The target is a DUF1488 domain-containing protein from Pseudomonadota.

Target sequence: MHLTRHRTLPSNKTEISFPLLESWNPMTKVATIVAEVNRKRVLCRVSIEVLQEKWGASEEEPMRTVVDNRKALQTAARKVIESEGYEEDGSIIIRSENISSRHEVVYAEPNTVEN

Starting minibinder sequence: NVERKTKEARRGEYRLVVKSRKEGDITDYTVRLFRGDELLDALIIRIYEGDGVNMAEDAFIIVMVGMSSSGITDVDKRLIKELMVEIFQ

Predicted structure:
Amino acid sequence: MHLTRHRTLPSNKTEISFPLLESWNPMTKVATIVAEVNRKRVLCRVSIEVLQEKWGASEEEPMRTVVDNRKALQTAARKVIESEGYEEDGSIIIRSENISSRHEVVYAEPNTVEN
Amino acid sequence: NVERKTKEARRGEYRLVVKSRKEGDITDYTVRLFRGDELLDALIIRIYEGDGVNMAEDAFIIVMVGMSSSGITDVDKRLIKELMVEIFQ
Repeated sequence: MHLTRHRTLPSNKTEISFPLLESWNPMTKVATIVAEVNRKRVLCRVSIEVLQEKWGASEEEPMRTVVDNRKALQTAARKVIESEGYEEDGSIIIRSENISSRHEVVYAEPNTVEN
Repeated sequence: NVERKTKEARRGEYRLVVKSRKEGDITDYTVRLFRGDELLDALIIRIYEGDGVNMAEDAFIIVMVGMSSSGITDVDKRLIKELMVEIFQ
């Protein structure tokens, strides 16, 4: 045993996970993904205008754009949640500025191991 | 193997029609709310079975929030909640 005790660093970790589900409301033209933040559901909304601007989404198949860009949407949602950018109703809104134009966000994906 | 179901519930002039399609770990819901012949709201929901997902509860939350965003009145919300309970039990 060292005479040195294990140093306890402040833990400011917010536990965020993303249950896999998405929805689309064709009348309001808003897509939704869900985050779980410290065991509480947080709805993460993104408008068709943002999906069109960033990825050229079609209003006929907006869920395809959500699924194809899920990681980018989750990354954006995480940033908004970590900055405590909640709306009055407890949801968050993913805006254009929250989505990086560079593909540099990496969450520990196992695919980089293969090659 | 694909499982398809359609459930419908009515309260007064309101009718909620929910179609589901389950294949493996994926369930798609198409939710339509009518008042008489008028379509008041619609949602398309895709749920993937896995940790942290309660398929009925998560679908219910998304429907209730999505319909609130459509400007549905408090009276309509109560009736829709009753319809949702009947369909999703």

All structures here are computed, and every binding effect is a prediction rather than a measurement.

## Mutant 1

Problem: Were the binder to carry I to K at position 45, how would it fare against its parent, the starting design?

Solution: Likely far worse. I45, in the binder's fourth strand, rests against target S23, whereas with K45 the binder cannot be placed on the target with confidence. The long, positively charged side chain may fit this site poorly.

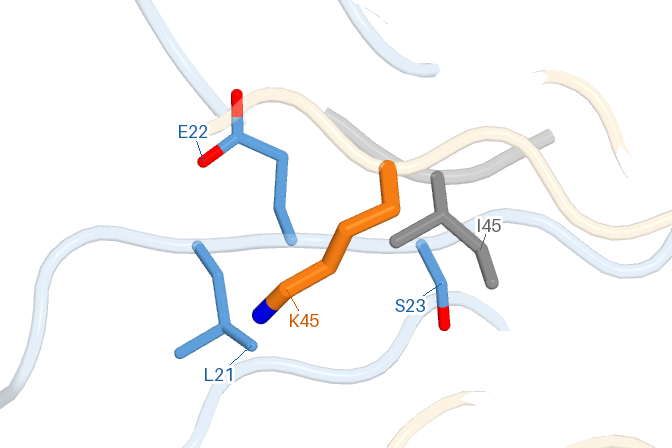
I to K at position 45, laid onto the parent's pose, with the old side chain gray, the new one orange and target L21, E22 and S23 blue. Dashes in these pictures mark polar contacts in a single prediction; some don't hold up in repeat predictions, and the text doesn't count them.

## Mutant 2

Problem: Weaker or stronger: the binder with I to E at position 45?

Solution: Neither, by prediction. E45 keeps the contact with target S23 and adds L21, while binder D51 meets target L20. The position apparently does not require a hydrophobic side chain.

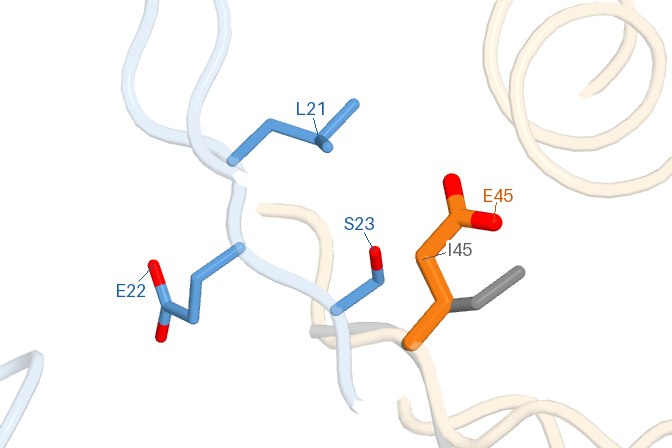
I to E at position 45, with target L21, E22 and S23.

## Mutant 3

Problem: Does the mutant with L to M at position 43 outperform the parent?

Solution: No, predicted binding is on par. Binder L43, in the fourth strand, lies against target N25. The more flexible M43 only grazes W24, N25 and P26, while binder I45 gains a contact with target L21.

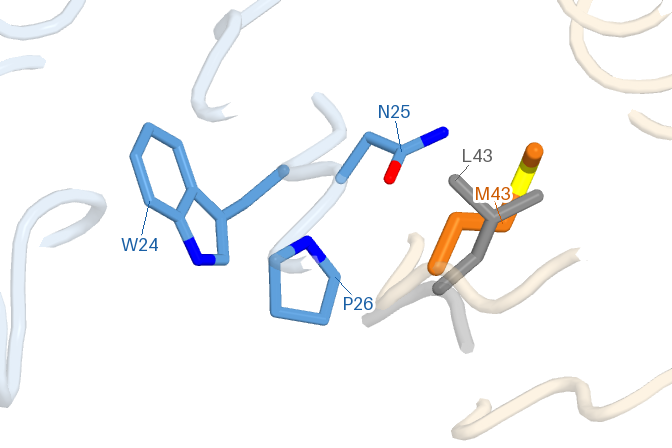
L to M at position 43, with target W24, N25 and P26.

## Mutant 4

Problem: Does the binder gain or lose affinity with R to Y at position 46?

Solution: Neither; computed affinity is about the same. Both residues form a backbone hydrogen bond with target E22, a pairing between strands that needs no particular side chain. Packing shifts from target E22 to M63, and binder Y48 loses its hydrogen bond to target R70, so gains and losses may cancel.

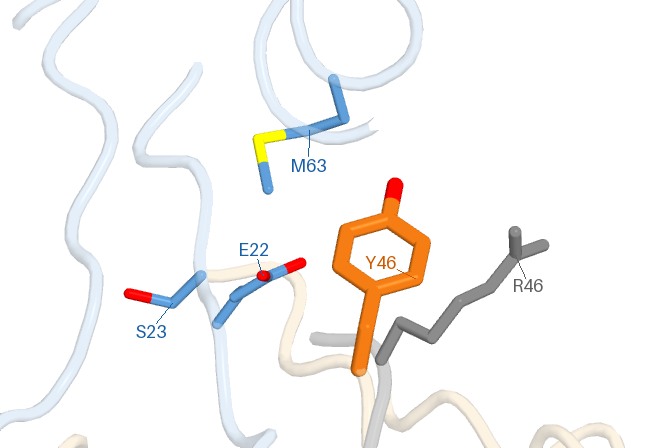
R to Y at position 46, with target E22, S23 and M63.

## Mutant 5

Problem: How would a binder carrying A to W at position 42 compare with the parent?

Solution: Likely on par. A42, in the fourth strand, touches P26 in a target loop. The much larger W42 reaches M27 as well, but covering more of this loop brings no evident benefit.

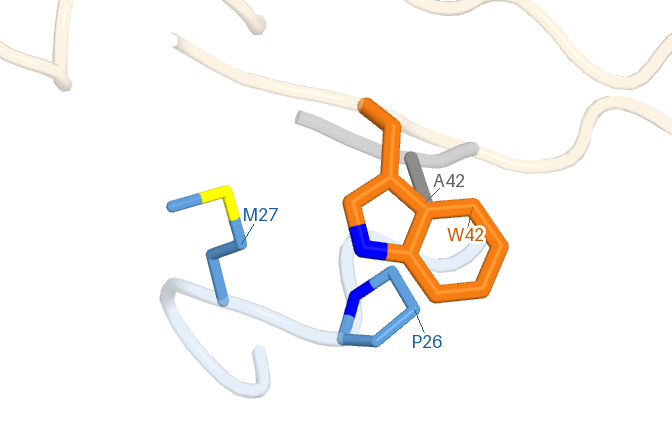
A to W at position 42, with target P26 and M27.

## Mutant 6

Problem: Is binding weaker or stronger with I to Y at position 45?

Solution: Far weaker, as modelled. Y45 meets target S23 just as I45 does, but binder R46 loses its packing against target E22. Since E is tolerated and K and Y are not, the site may lack room for a longer or bulkier side chain.

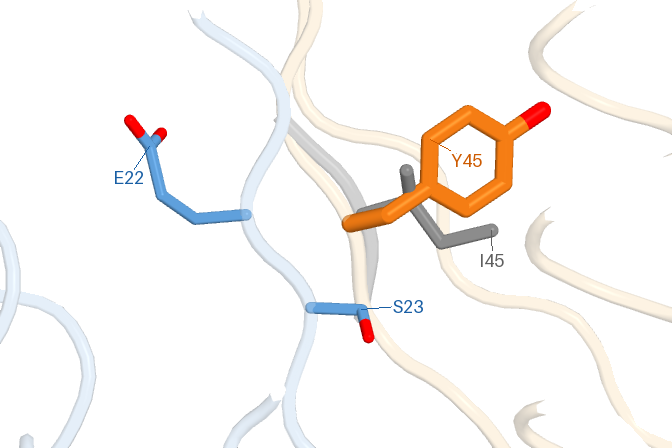
I to Y at position 45, with target E22 and S23.

## Mutant 7

Problem: Is it correct that D to R at position 58 improves on the parent?

Solution: No, binding is expected to be similar. D58, in the binder's first helix, contacts target L21 and forms a salt bridge with R41. R58 makes no lasting contact with the target, which suggests that those interactions are dispensable.

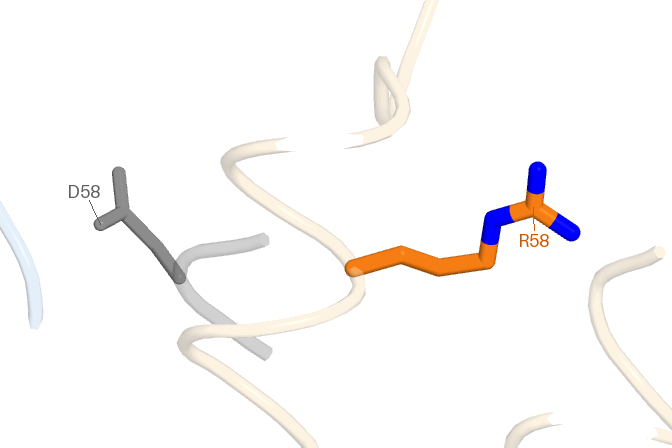
D to R at position 58, with the parent laid onto the new pose and no target residue near enough to draw.

## Mutant 8

Problem: Is affinity gained or lost with G to S at position 66?

Solution: Neither, in the prediction. G66, in the first helix, hydrogen-bonds through its backbone to target N25, which S66 merely brushes. A small side chain seems acceptable even without that bond.

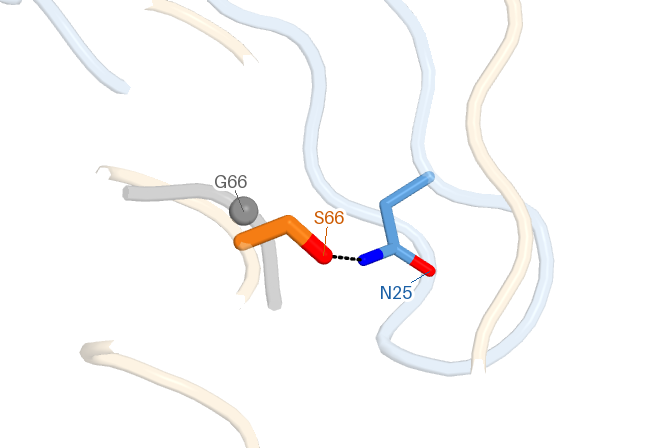
G to S at position 66, with target N25.

## Mutant 9

Problem: Were the binder to carry L to H at position 43, how would it fare?

Solution: Likely better, and this mutant becomes the parent. Where binder L43 sits against target N25, H43 only skims W24, N25 and P26, and binder I62 loses contact with target L21. A compact polar ring may suit the surroundings of N25, but the contacts do not explain the gain, since M43 makes the same light ones.

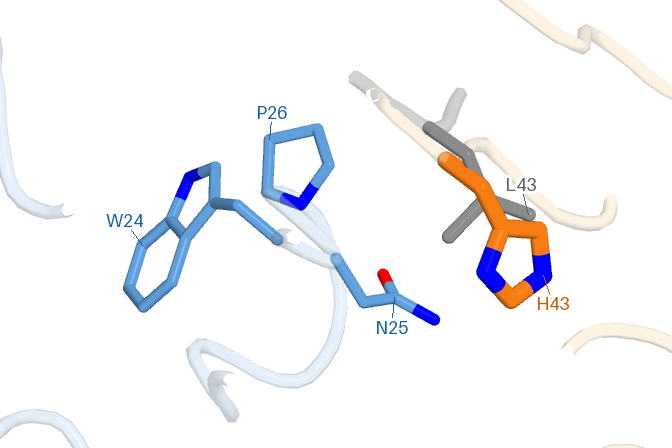
L to H at position 43, with target W24, N25 and P26.

## Mutant 10

Problem: Weaker or stronger: the binder with D to V at position 58?

Solution: Neither, as computed. V58 keeps the contact with target L21 but, being uncharged, gives up the salt bridge to R41. Binder G52 also loses its backbone hydrogen bond to target R41, and binder V53 its contact with target P19. The salt bridge again appears optional.

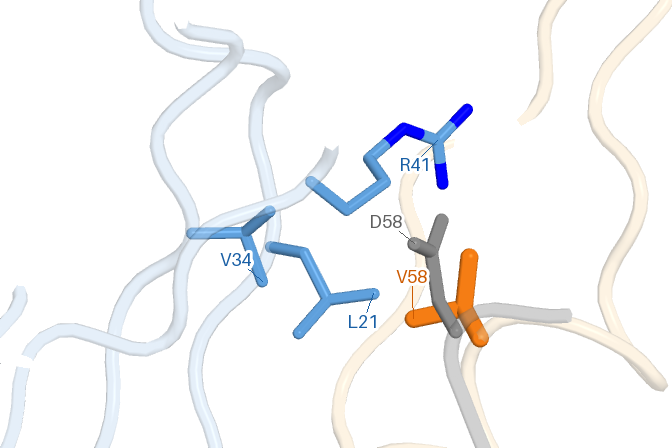
D to V at position 58, with target L21, V34 and R41.

## Mutant 11

Problem: Does the mutant with I to V at position 44 bind better than the parent?

Solution: No, the two are predicted to be level. V44 is one carbon smaller but similarly branched and suited to a strand, and it preserves the backbone pairing with target W24. Binder G52 loses its hydrogen bond to target R41 at no apparent cost.

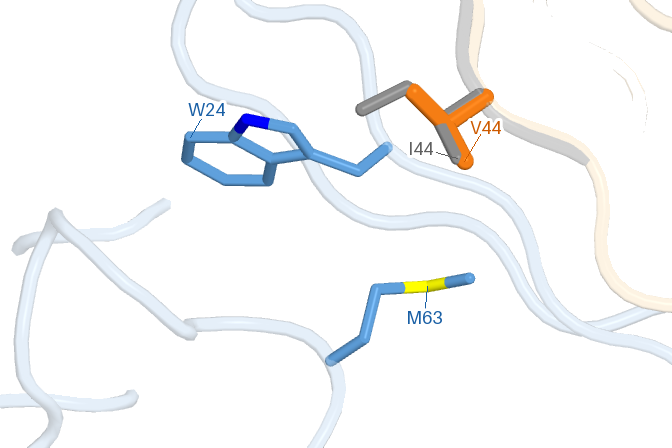
I to V at position 44, with target W24 and M63.

## Mutant 12

Problem: Does L to M at position 40 raise or lower affinity?

Solution: Neither; modelled affinity holds steady. Both side chains at this fourth-strand position scarcely reach target M27, so they probably contribute little. Packing is lost between binder R46 and target E22, and between binder V53 and target P19.

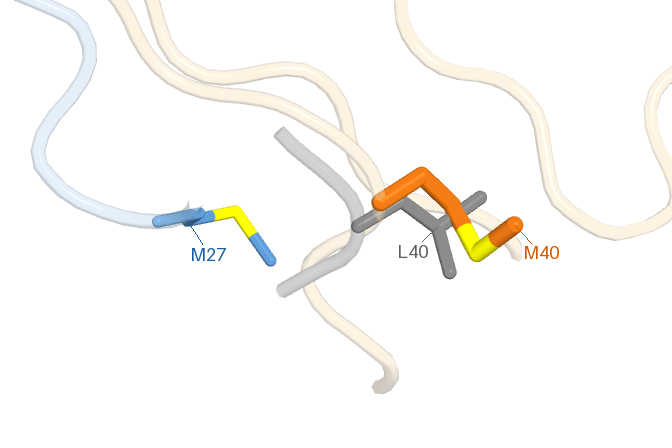
L to M at position 40, with target M27.

## Mutant 13

Problem: How would the binder fare with D to A at position 51?

Solution: Likely better, so this mutation joins H43 in the new parent. D51, in a binder loop, leans on target L20, which A51 hardly reaches. Along the strand, binder H43 now meets target N25, and binder I44 and R46 both meet target M63. In exchange, binder Y48, G52 and V53 lose their respective contacts with target L21, R41 and P19. Removing the charged group may let the strand settle more favorably.

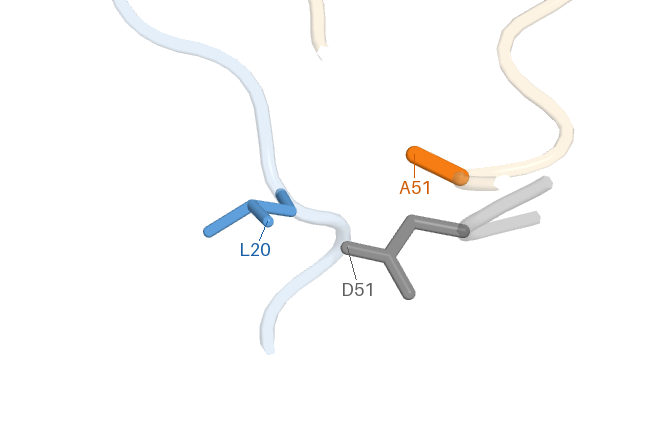
D to A at position 51, with target L20.

## Mutant 14

Problem: Is the binder with I to D at position 61 weaker or stronger?

Solution: Neither, by prediction. I61, in the first helix, lies against target R41 and L43, while the charged D61 only grazes target L43. This hydrophobic contact does not seem essential by itself.

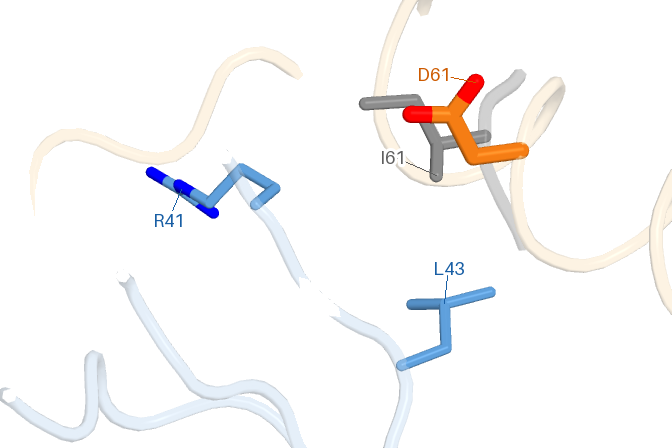
I to D at position 61, with target R41 and L43.

## Mutant 15

Problem: With A51 now in the parent, is it correct that D to V at position 58 improves binding?

Solution: No, computed binding is again on par. V58 touches target L21 and R41 without the salt bridge of D58. Binder E57 forms a salt bridge with R41 instead, which may compensate.

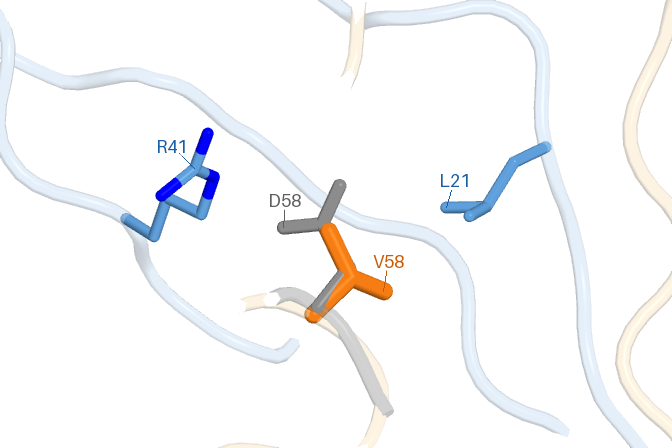
D to V at position 58, with target L21 and R41.

## Mutant 16

Problem: Does the binder gain or lose affinity with I to V at position 47?

Solution: Neither is expected. At this fourth-strand position both residues rest against target L21, so the smaller hydrophobic side chain seems sufficient.

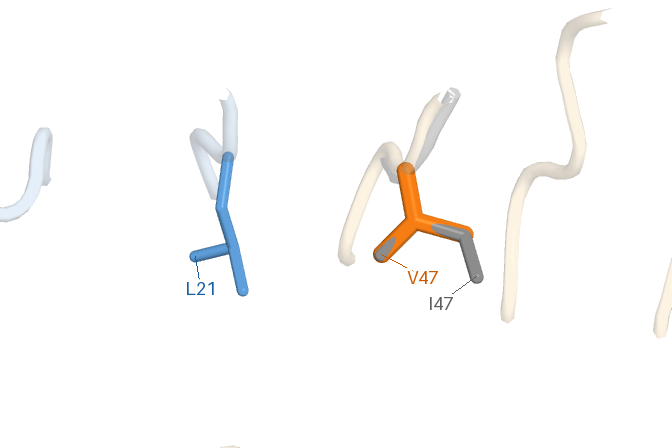
I to V at position 47, with target L21.

## Mutant 17

Problem: Were the binder to carry H to Y at position 43, how would it compare with the parent?

Solution: Likely worse. Y43 keeps the contact with target N25, but the surrounding interface shifts. Binder A42 gains a backbone hydrogen bond to N25, and binder A51 and I62 meet target L20 and S23, respectively. Binder I45 and V53 lose target L21, and I62 loses target L43. A ring bulkier than L, M or H may disturb the packing on these two target leucines.

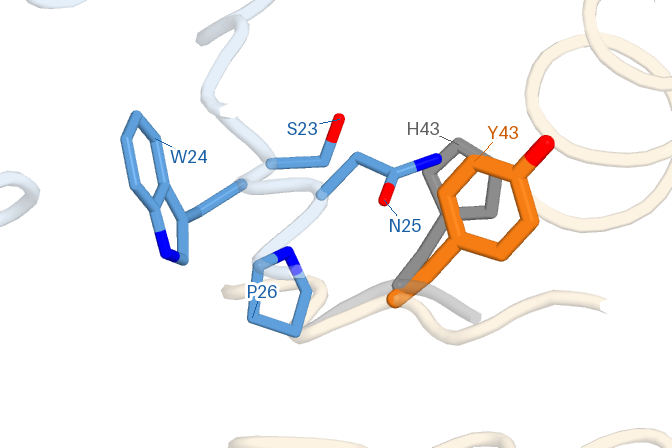
H to Y at position 43, with target S23, W24, N25 and P26.

## Mutant 18

Problem: Weaker or stronger: the binder with G to W at position 66?

Solution: Far weaker, in the prediction. In this parent G66 lightly touches target R45. W66 finds no stable contact, and binder D58 and I61 lose their packing against target L21 and L43, respectively. Given the earlier tolerance of S, the likely trouble is bulk that pushes the helix away.

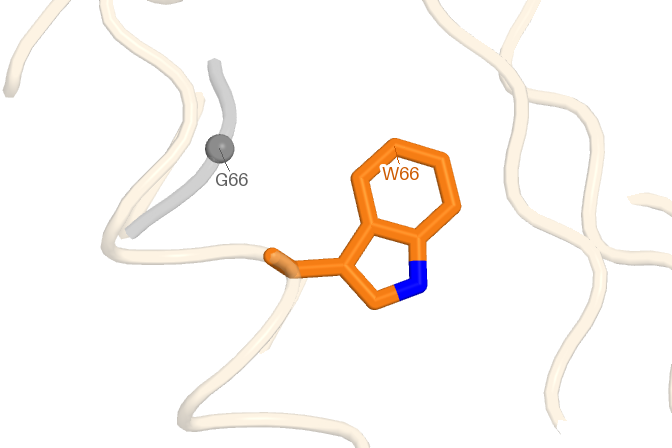
G to W at position 66, with the parent laid onto the new pose and no target residue near enough to draw.

## Mutant 19

Problem: Does the mutant with I to F at position 44 outperform the parent?

Solution: No, it is predicted to bind worse. F44 keeps the backbone pairing with target W24, but both it and binder R46 lose contact with target M63. Binder A51 gains packing against target L20, and binder G52 a hydrogen bond to target R41. The aromatic ring may fit beside M63 less well than the branched I or V.

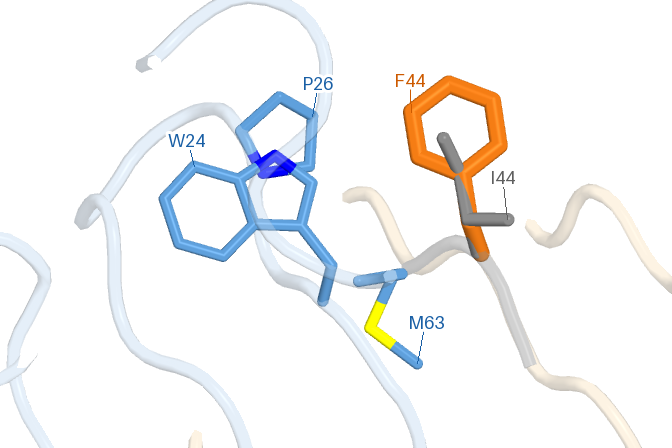
I to F at position 44, with target W24, P26 and M63.

## What the target wants

The best design is mutant 13, which carries L to H at position 43 and D to A at position 51. It is predicted to bind far better than the starting design, and its interface is modelled with confidence.

Final sequence: NVERKTKEARRGEYRLVVKSRKEGDITDYTVRLFRGDELLDAHIIRIYEGAGVNMAEDAFIIVMVGMSSSGITDVDKRLIKELMVEIFQ

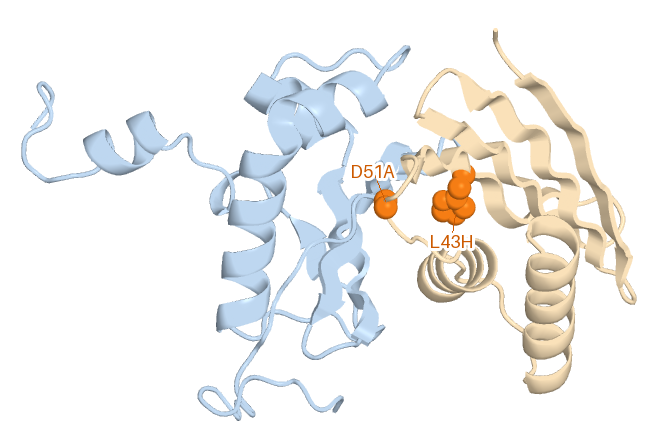
The final complex, with the target pale blue, the binder pale orange and the mutated side chains H43 and A51 as orange spheres.

The predictions favor a binder whose fourth strand pairs with a target strand, through backbone hydrogen bonds from binder I44 to target W24 and from binder R46 to target E22. Both binder residues also touch target M63. On either side, binder D41 hydrogen-bonds to target N25, and binder Y48 to target E22 and R70. Binder I45, I47, V53 and D58 gather around target L21, while I61, I62 and V65 of the binder's helix cover target L43.

Among the binder side chains tried, the predictions favor H at position 43, A at 51, a branched I or V at 44, a medium-sized I or E at 45, and a small G or S at 66. Positions 40, 42, 46, 47, 58 and 61 accept the tested mutations with little predicted change, even when the salt bridge to target R41 is lost. The predictions argue against Y at 43 and F at 44, and most strongly against K or Y at 45 and W at 66.